The target is a DUF192 domain-containing protein from Candidatus Parvarchaeota, and the sequence shown may be a single domain of it. Its binding site combines a largely hydrophobic helix with nearby strands and loops bearing aromatic, polar and charged side chains.

Target sequence: MKERCDFYKNRKIIAKEVKYCRSFSSKVLGLMFTSSPGQGAFLPDVKDIHMNFVRFELRVIWLDKNFKVVHQTIARKWRLYNGPEEAQHVLELPVDKRYNIKVGDKLEIKIYGNKK

Starting design, a 94-residue minibinder: MLEKLKQQLIEAMGPESRKNLEFIMRYPPDALEKFIQFNELITKVIEALLAAHAAGEENPDFDDAELATFEKFLPTVKLMLAFLKRIRKEQRAQ

A model of the two together, with the target as the first chain:
């Protein structure tokens, strides 16, 4: 089972089974060429993203080094998005679900699964 | 040349891609350069993944089906790179 992660706010789960993109190649490719965003993807140590060959819009959330939400937007296809100066990580989520995530929220991450 | 590349991309990605390609043709030079750099990086990453797979290496991030998808789309990524570079050439000629 590939690595996944869950995100919590105030000890409540807010996103689960998110793809954990540990490797450089998984950060570059992200969700390219897939037919569905699945449960989304988390890109640690990434500030700038691309939407090349991504077949859907994504809710993009930028987190600082303390996992505080510093910016979010709906990313459209074939565009580039740069995080604010303080951003350290990117969380990409499906647009067809509602997430109670606002700028200023502090999130907690749990990583699980096995490399294969 | 640019219109031929555009039509080849539409055939590879479907008719709905026409609006996206026309948007891409209007990129300002700074954005265009960044897109070229990303497409070059994507090409190199996919080629490295496929080469490692052909050499018998297992990949912890991508299964065989995902690697086959990357192999399937690699020609389209290269075609996109050629399209972007042609747009840059035409912008620089003005």
């Amino acid at each position: 089972m590939k690595e996944r992660c869950d995100f919590y706010k105030n000890r409540k789960i807010i996103a689960k089974e998110v793809k954990y993109c540990r490797s450089f190649s998984s950060k570059v490719l992200g969700l390219m060429f897939t037919s569905s965003p699945g449960q989304g993807a988390f890109l640690p140590d990434v500030k700038d993203i691309h939407m090349n060959f991504v077949r859907f819009e994504l809710r993009v959330i930028w987190l600082d080094k303390n996992f505080k939400v510093v910016h979010q937007t709906i990313a459209r296809k074939w565009r580039l998005y740069n995080g604010p100066e303080e951003a350290q990580h990117v969380l990409e989520l499906p647009v067809d679900k509602r997430y109670n995530i606002k700028v200023g929220d502090k999130l907690e991450i749990k990583i699980y699964g096995n490399k294969k | 040349m640019l219109e031929k590349l555009k039509q080849q991309l539409i055939e590879a990605m479907g008719p709905e891609s026409r609006k996206n390609l026309e948007f891409i043709m209007r990129y300002p030079p700074d954005a265009l350069e960044k897109f070229i750099q990303f497409n070059e990086l994507i090409t190199k990453v996919i080629e490295a993944l496929l080469a490692a797979h052909a050499a018998g290496e297992e990949n912890p991030d991508f299964d065989d089906a995902e690697l086959a998808t990357f192999e399937k789309f690699l020609p389209t990524v290269k075609l996109m790179l050629a399209f972007l570079k042609r747009i840059r050439k035409e912008q620089r000629a003005q």

All structures and binding effects described here are computed predictions, not laboratory measurements. Each candidate is made from the template, meaning the best design so far, and compared with it. Changes are always in the binder.

## Candidate 1: V77→F

What does a larger side chain, V77→F, do in helix 4?

Result: The change is predicted to be severely damaging. Valine rests against target F33 and F53. Phenylalanine keeps both and adds target M32, but binder I46 loses target F33, suggesting that the ring crowds its neighbours.

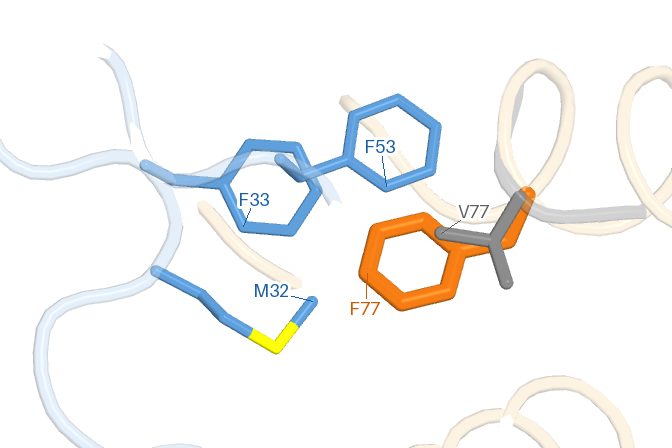
V77→F beside target M32, F33 and F53, with the old side chain gray, the new one orange and target residues blue. These views use one predicted model apiece and draw its polar contacts as dashes; the text goes by what most predictions agree on, which may be fewer bonds.

## Candidate 2: D61→T and V77→N

How does D61→T in a loop fare alongside V77→N?

Result: Predicted binding is greatly reduced. T61 keeps the hydrogen bond to target S23, leaves target S26 and forms a backbone hydrogen bond with target K116. N77 retains target F53 but loses F33. A polar amide probably suits this aromatic patch poorly, though either change could be responsible.

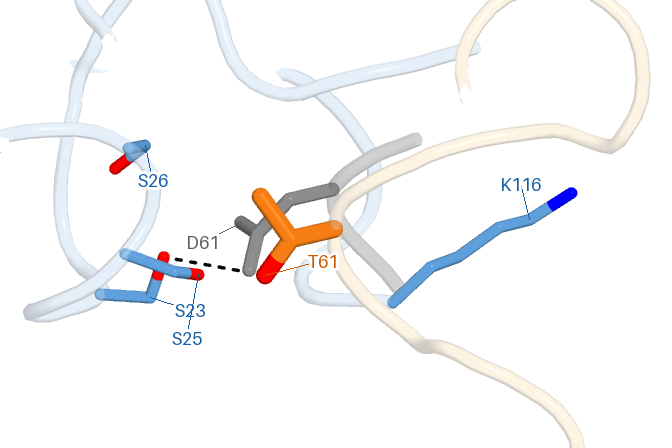
D61→T with target S23, S25, S26 and K116.

## Candidate 3: Y27→A

What follows when Y27→A removes a ring from a loop?

Result: The change is predicted to be tolerated. Tyrosine's hydrogen bond to the backbone of target W78 disappears, and alanine makes no lasting contact, so that bond seems dispensable. The template stays the same.

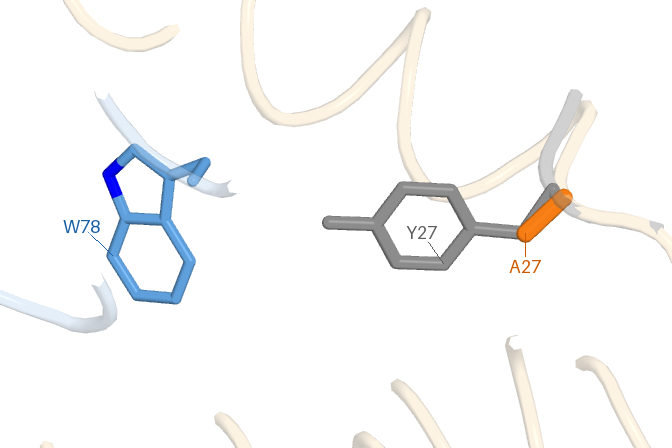
Y27→A with target W78.

## Candidate 4: L41→H

How does helix 3 respond to L41→H?

Result: There is a predicted loss. Leucine lies against F24 and V28 on the target helix, whereas the more polar histidine only grazes V28. The cost probably comes from uncovering this hydrophobic surface.

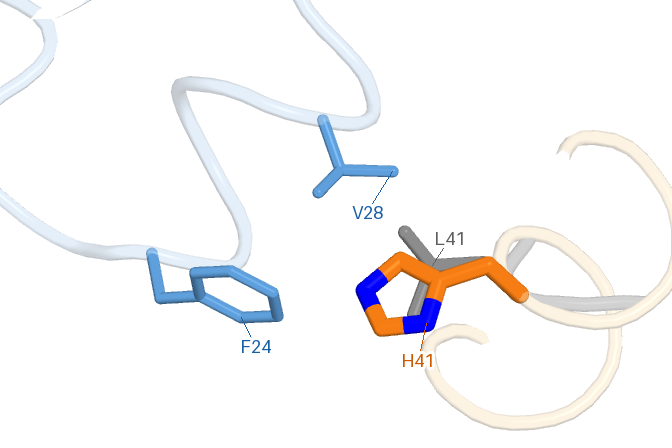
L41→H with target F24 and V28.

## Candidate 5: I46→A

What happens when I46→A shortens a side chain in helix 3?

Result: Predicted binding is reduced. Isoleucine touches both L29 and F33 of the target. Alanine holds neither and is apparently too short to fill the space between them.

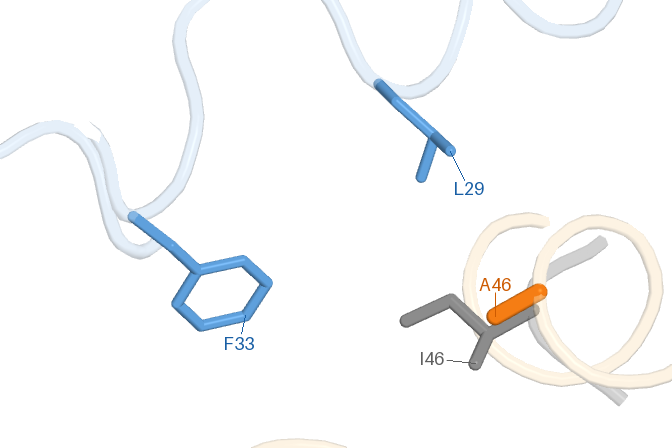
I46→A with target L29 and F33.

## Candidate 6: E66→D

Does the shorter acid of E66→D matter in helix 4?

Result: Predicted binding is essentially unchanged. Either acid forms a salt bridge with target K2, whose flexible side chain can presumably accommodate both lengths. The template keeps E66.

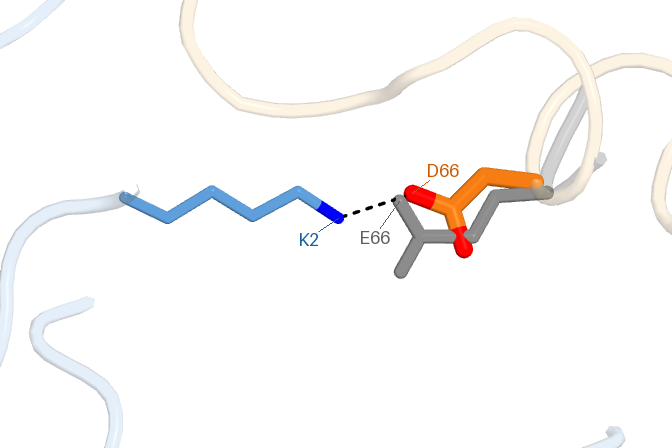
E66→D with target K2.

## Candidate 7: K34→S and I42→F

What comes of pairing K34→S with I42→F in helix 3?

Result: The pair is predicted to be tolerated, and is not carried forward. S34 gives up most of lysine's contact with target L80. F42 keeps target M32 and adds V28, H50, N52 and F53, while binder V45 and T76 lose target V28 and F53, respectively. These gains and losses may cancel.

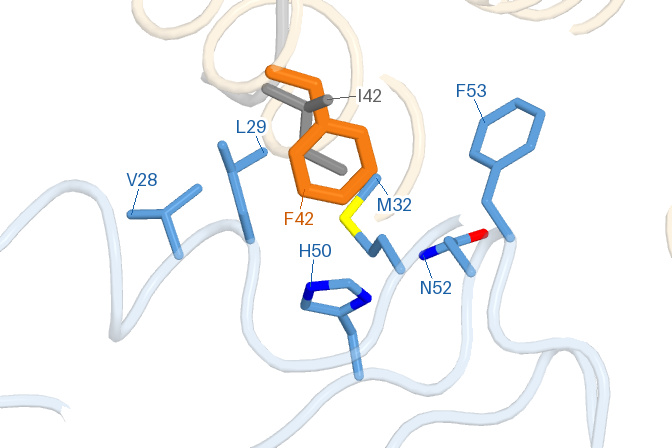
I42→F with target V28, M32, H50, N52 and F53.

## Candidate 8: F62→L

How does an aliphatic side chain compare with a ring in the loop change F62→L?

Result: It is predicted to be damaging. Phenylalanine covers target S25, S26 and L29, while leucine leaves them and merely brushes target K2. Binder I46 also loses target F33, and binder D61 comes near the like-charged target E3, so the cost may extend beyond the ring itself.

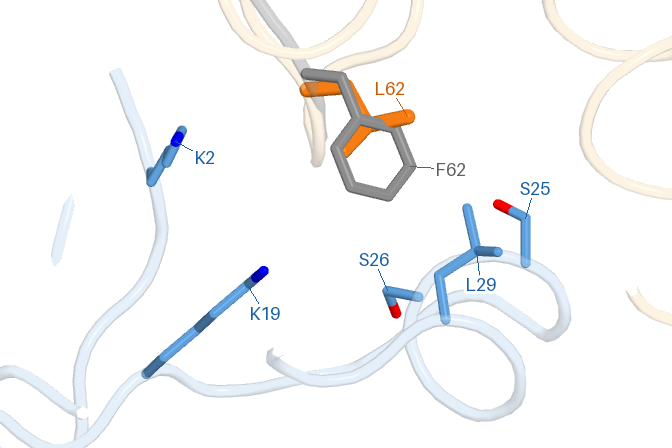
F62→L with target K2, S25, S26 and L29.

## Candidate 9: F23→M and F35→Q

What if two rings are replaced, through F23→M in helix 2 and F35→Q in helix 3?

Result: Predicted binding is improved, and this becomes the template. M23 keeps target R79 and adds W78. Where F35 lies against target N52, W78, R79 and L80, Q35 hydrogen-bonds to N52 and still touches L80. An amide may be the better partner for asparagine, but the effects of the two changes cannot be separated.

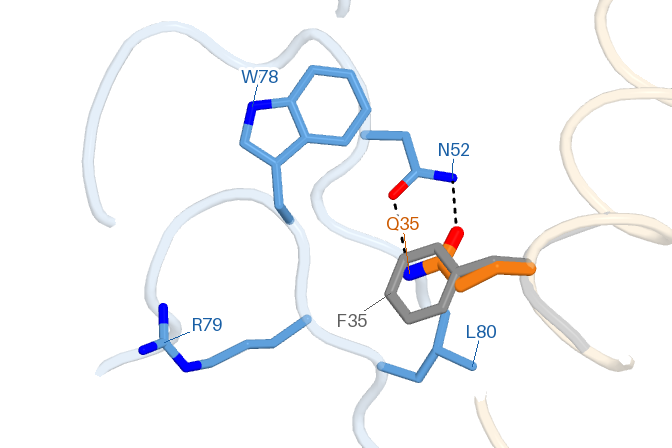
F35→Q with target N52, W78, R79 and L80.

## Candidate 10: Q35→Y

What does Q35→Y, offering both a ring and a hydroxyl, do at the same position?

Result: A predicted loss follows, so Q35 stays. Tyrosine preserves the hydrogen bond to target N52 and the contact with L80, and also touches target W78 and bonds to its backbone. Although binder K34 loses target L80, the contacts do not readily explain the outcome.

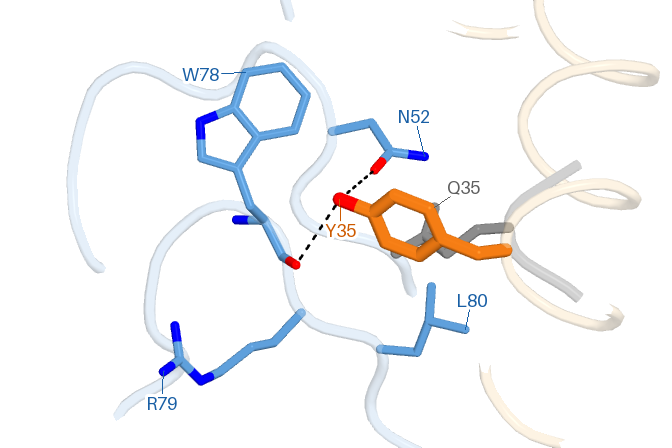
Q35→Y with target N52, W78, R79 and L80.

## Candidate 11: E66→D

How does E66→D behave on the current template?

Result: It is again predicted to be tolerated, and E66 remains. The salt bridge with target K2 persists, while binder D61 loses a backbone hydrogen bond to that lysine at no evident cost.

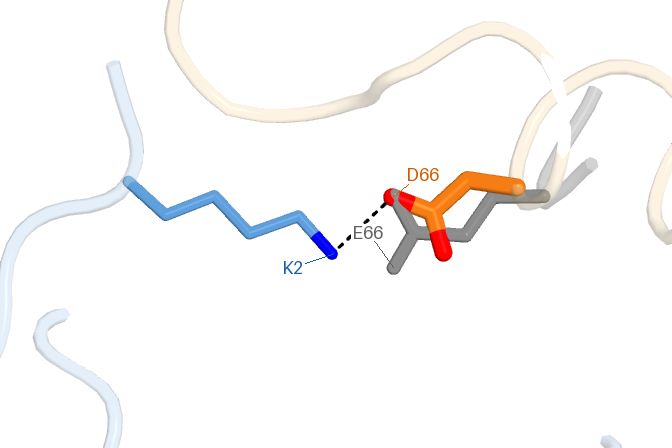
E66→D beside target K2.

## Candidate 12: V45→Q

What does the longer, polar side chain of V45→Q do in helix 3?

Result: Predicted binding is about the same, and the template keeps valine. V45 touches target S25, V28 and L29. Glutamine trades L29 for target F24 and hydrogen-bonds to S25, which may compensate for placing an amide on a hydrophobic surface.

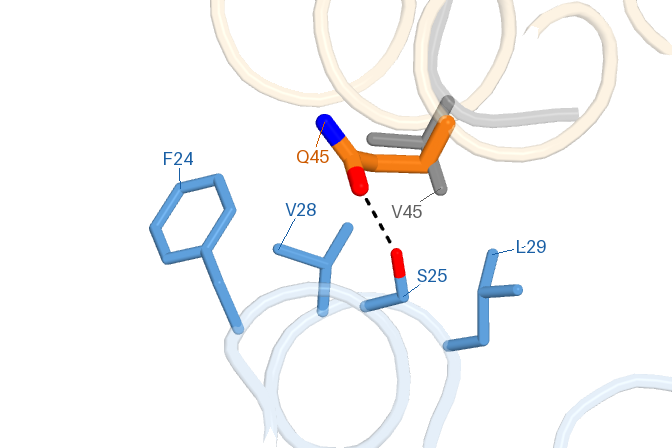
V45→Q with target F24, S25, V28 and L29.

## Candidate 13: I46→H

How does a polar ring fare in helix 3 with I46→H?

Result: The change is predicted to be damaging. Histidine keeps target F33 but loses L29. Taken with the alanine variant, this suggests that position 46 needs enough hydrophobic bulk to span both.

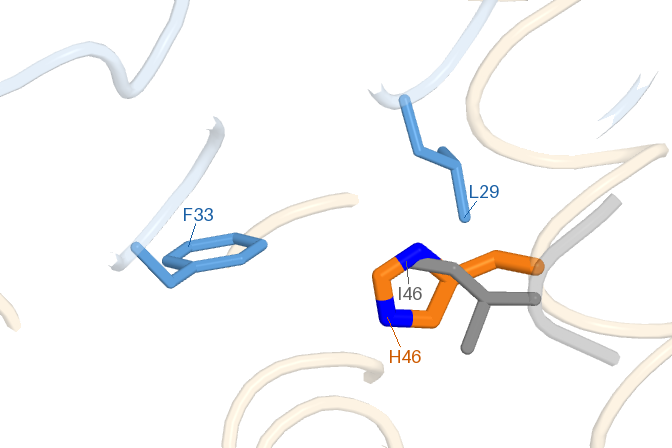
I46→H with target L29 and F33.

## Candidate 14: F38→T

What is the effect of a small, polar residue, F38→T, in helix 3?

Result: It brings a predicted gain and joins the template. Phenylalanine meets H50 and L80 on the target's strands, while threonine touches only H50, and binder K34 also loses L80. Lost contacts do not explain a gain, though threonine may fit more comfortably beside the polar histidine.

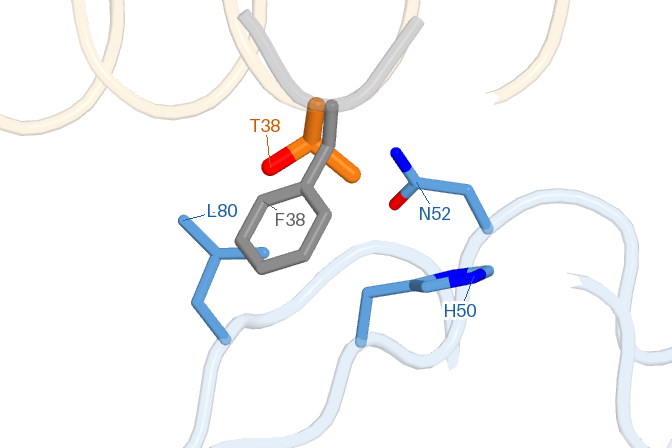
F38→T with target H50, N52 and L80.

## Candidate 15: L41→K and E66→R

What happens when L41→K and E66→R add positive charge to helices 3 and 4?

Result: Predicted binding is effectively unchanged, and neither is kept. K41 maintains leucine's contacts with target F24 and V28, probably through the long hydrocarbon stem that histidine lacks. R66 hydrogen-bonds to the backbone of target M32, perhaps offsetting the loss of the salt bridges from binder positions 63 and 66 to target K2.

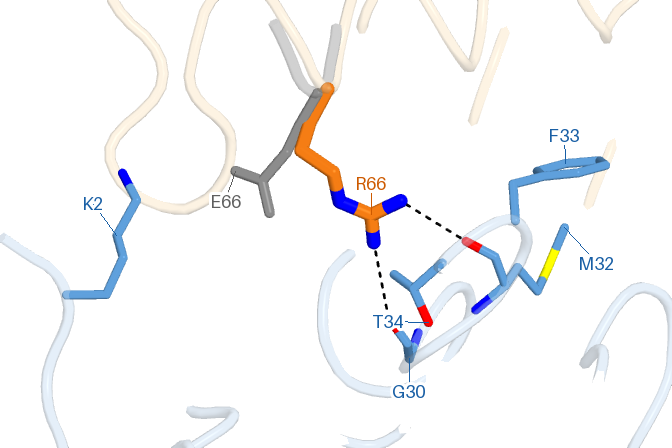
E66→R with target K2, M32 and F33.

## Candidate 16: D63→Y

How does the loop take D63→Y, an aromatic in place of an acid?

Result: The change is predicted to be tolerated, and D63 stays. Tyrosine lies along target K2 and hydrogen-bonds to its backbone, and binder N59 gains a backbone hydrogen bond to the same residue. These contacts may stand in for the lost salt bridges from binder D63 and E66.

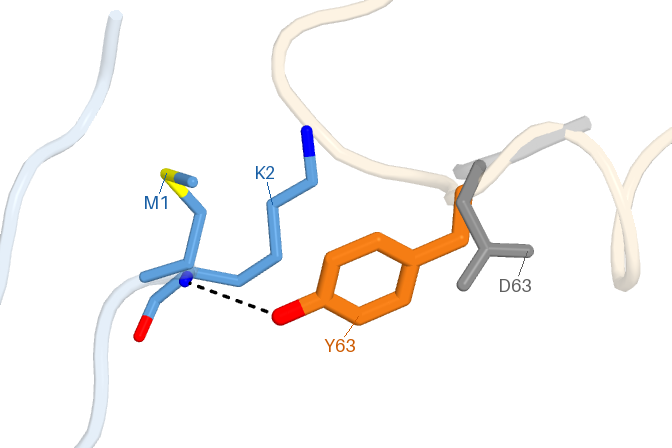
D63→Y with target M1 and K2.

## Candidate 17: Y27→F and M80→A

What do Y27→F in a loop and M80→A in helix 4 do together?

Result: There is no clear predicted gain or loss, so the template stands. Lacking the hydroxyl, F27 cannot bond to the backbone of target W78 and only skims that residue. A80 keeps target F53 but loses W78, so neither link to the tryptophan appears essential.

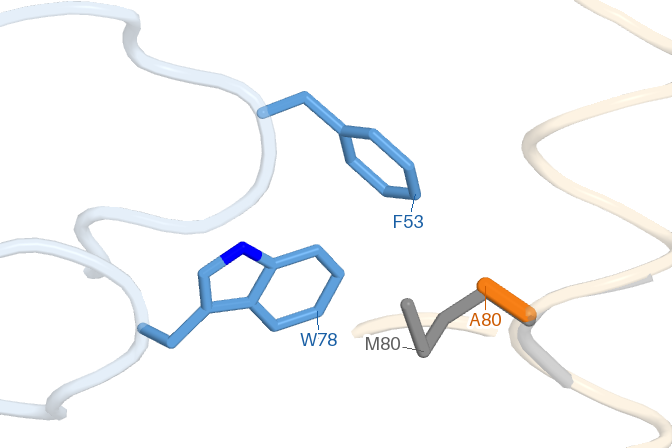
M80→A with target F53 and W78.

## Candidate 18: F62→L

What does F62→L do now that the template carries M23, Q35 and T38?

Result: This time it is predicted to be tolerated, though F62 is retained. Leucine again gives up the ring's packing, keeping only a faint touch on target S25. However, binder D61 gains hydrogen bonds to the backbone of target R22 and S23, and binder T38 reaches target L80. This compensation may explain the difference from candidate 8.

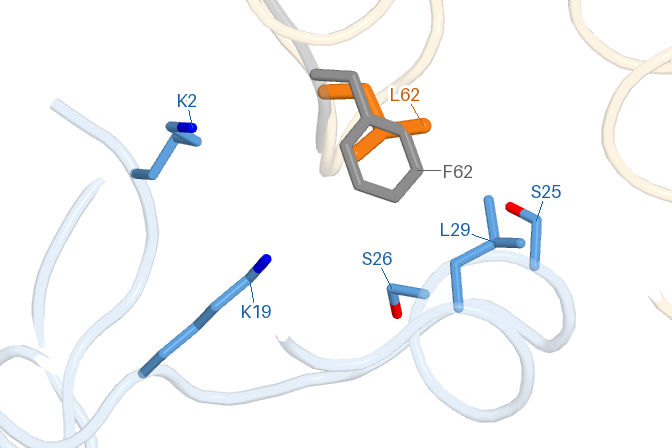
F62→L beside target S25, S26 and L29.

## Candidate 19: A31→I

What does extra hydrophobic bulk from A31→I do in helix 3?

Result: The change is predicted to be advantageous and is kept. Neither residue makes lasting contact with the target, so direct packing offers no explanation. Binder K34 regains target L80, hinting at an indirect effect on how the helix sits.

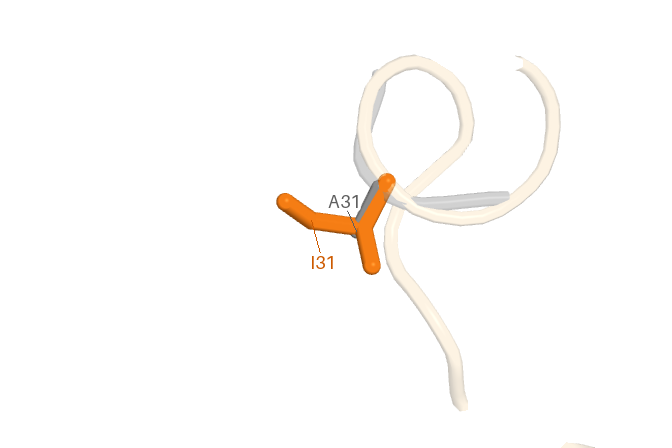
A31→I, with no target residue near enough to be drawn.

## What this target wants from a binder

The best design overall is candidate 19, which carries F23→M, A31→I, F35→Q and F38→T. Its predicted binding is greatly improved over the starting design, and its interface is modelled with confidence.

Final sequence: MLEKLKQQLIEAMGPESRKNLEMIMRYPPDILEKQIQTNELITKVIEALLAAHAAGEENPDFDDAELATFEKFLPTVKLMLAFLKRIRKEQRAQ

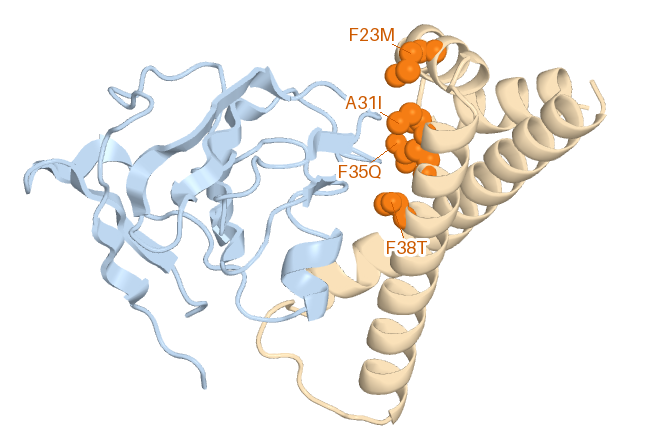
The final complex, with the target pale blue, the binder pale orange and side chains that differ from the start as orange spheres.

The predictions favor a hydrophobic binder face over target F24, V28, L29, M32, F33 and F53. Binder L41, I46 and V77 appear to carry it, supported by I42, V45, F70 and F73. Position 41 suits an aliphatic stretch, position 46 a branched hydrophobe, and position 77 a compact one. Phenylalanine is the safer choice at 62, since leucine's effect depends on the template.

Near target H50, N52 and L80, the predictions favor modest polar side chains: threonine at binder position 38 and glutamine at 35, the latter tested alongside methionine at 23. Isoleucine is preferred to alanine at 31, outside the direct interface. There is more latitude at binder positions 27 and 80, facing target W78, and at 63 and 66, facing target K2.

The predictions argue against histidine at binder position 41, alanine or histidine at 46, tyrosine at 35, phenylalanine at 38 and especially at 77, and the pairing of T61 with N77.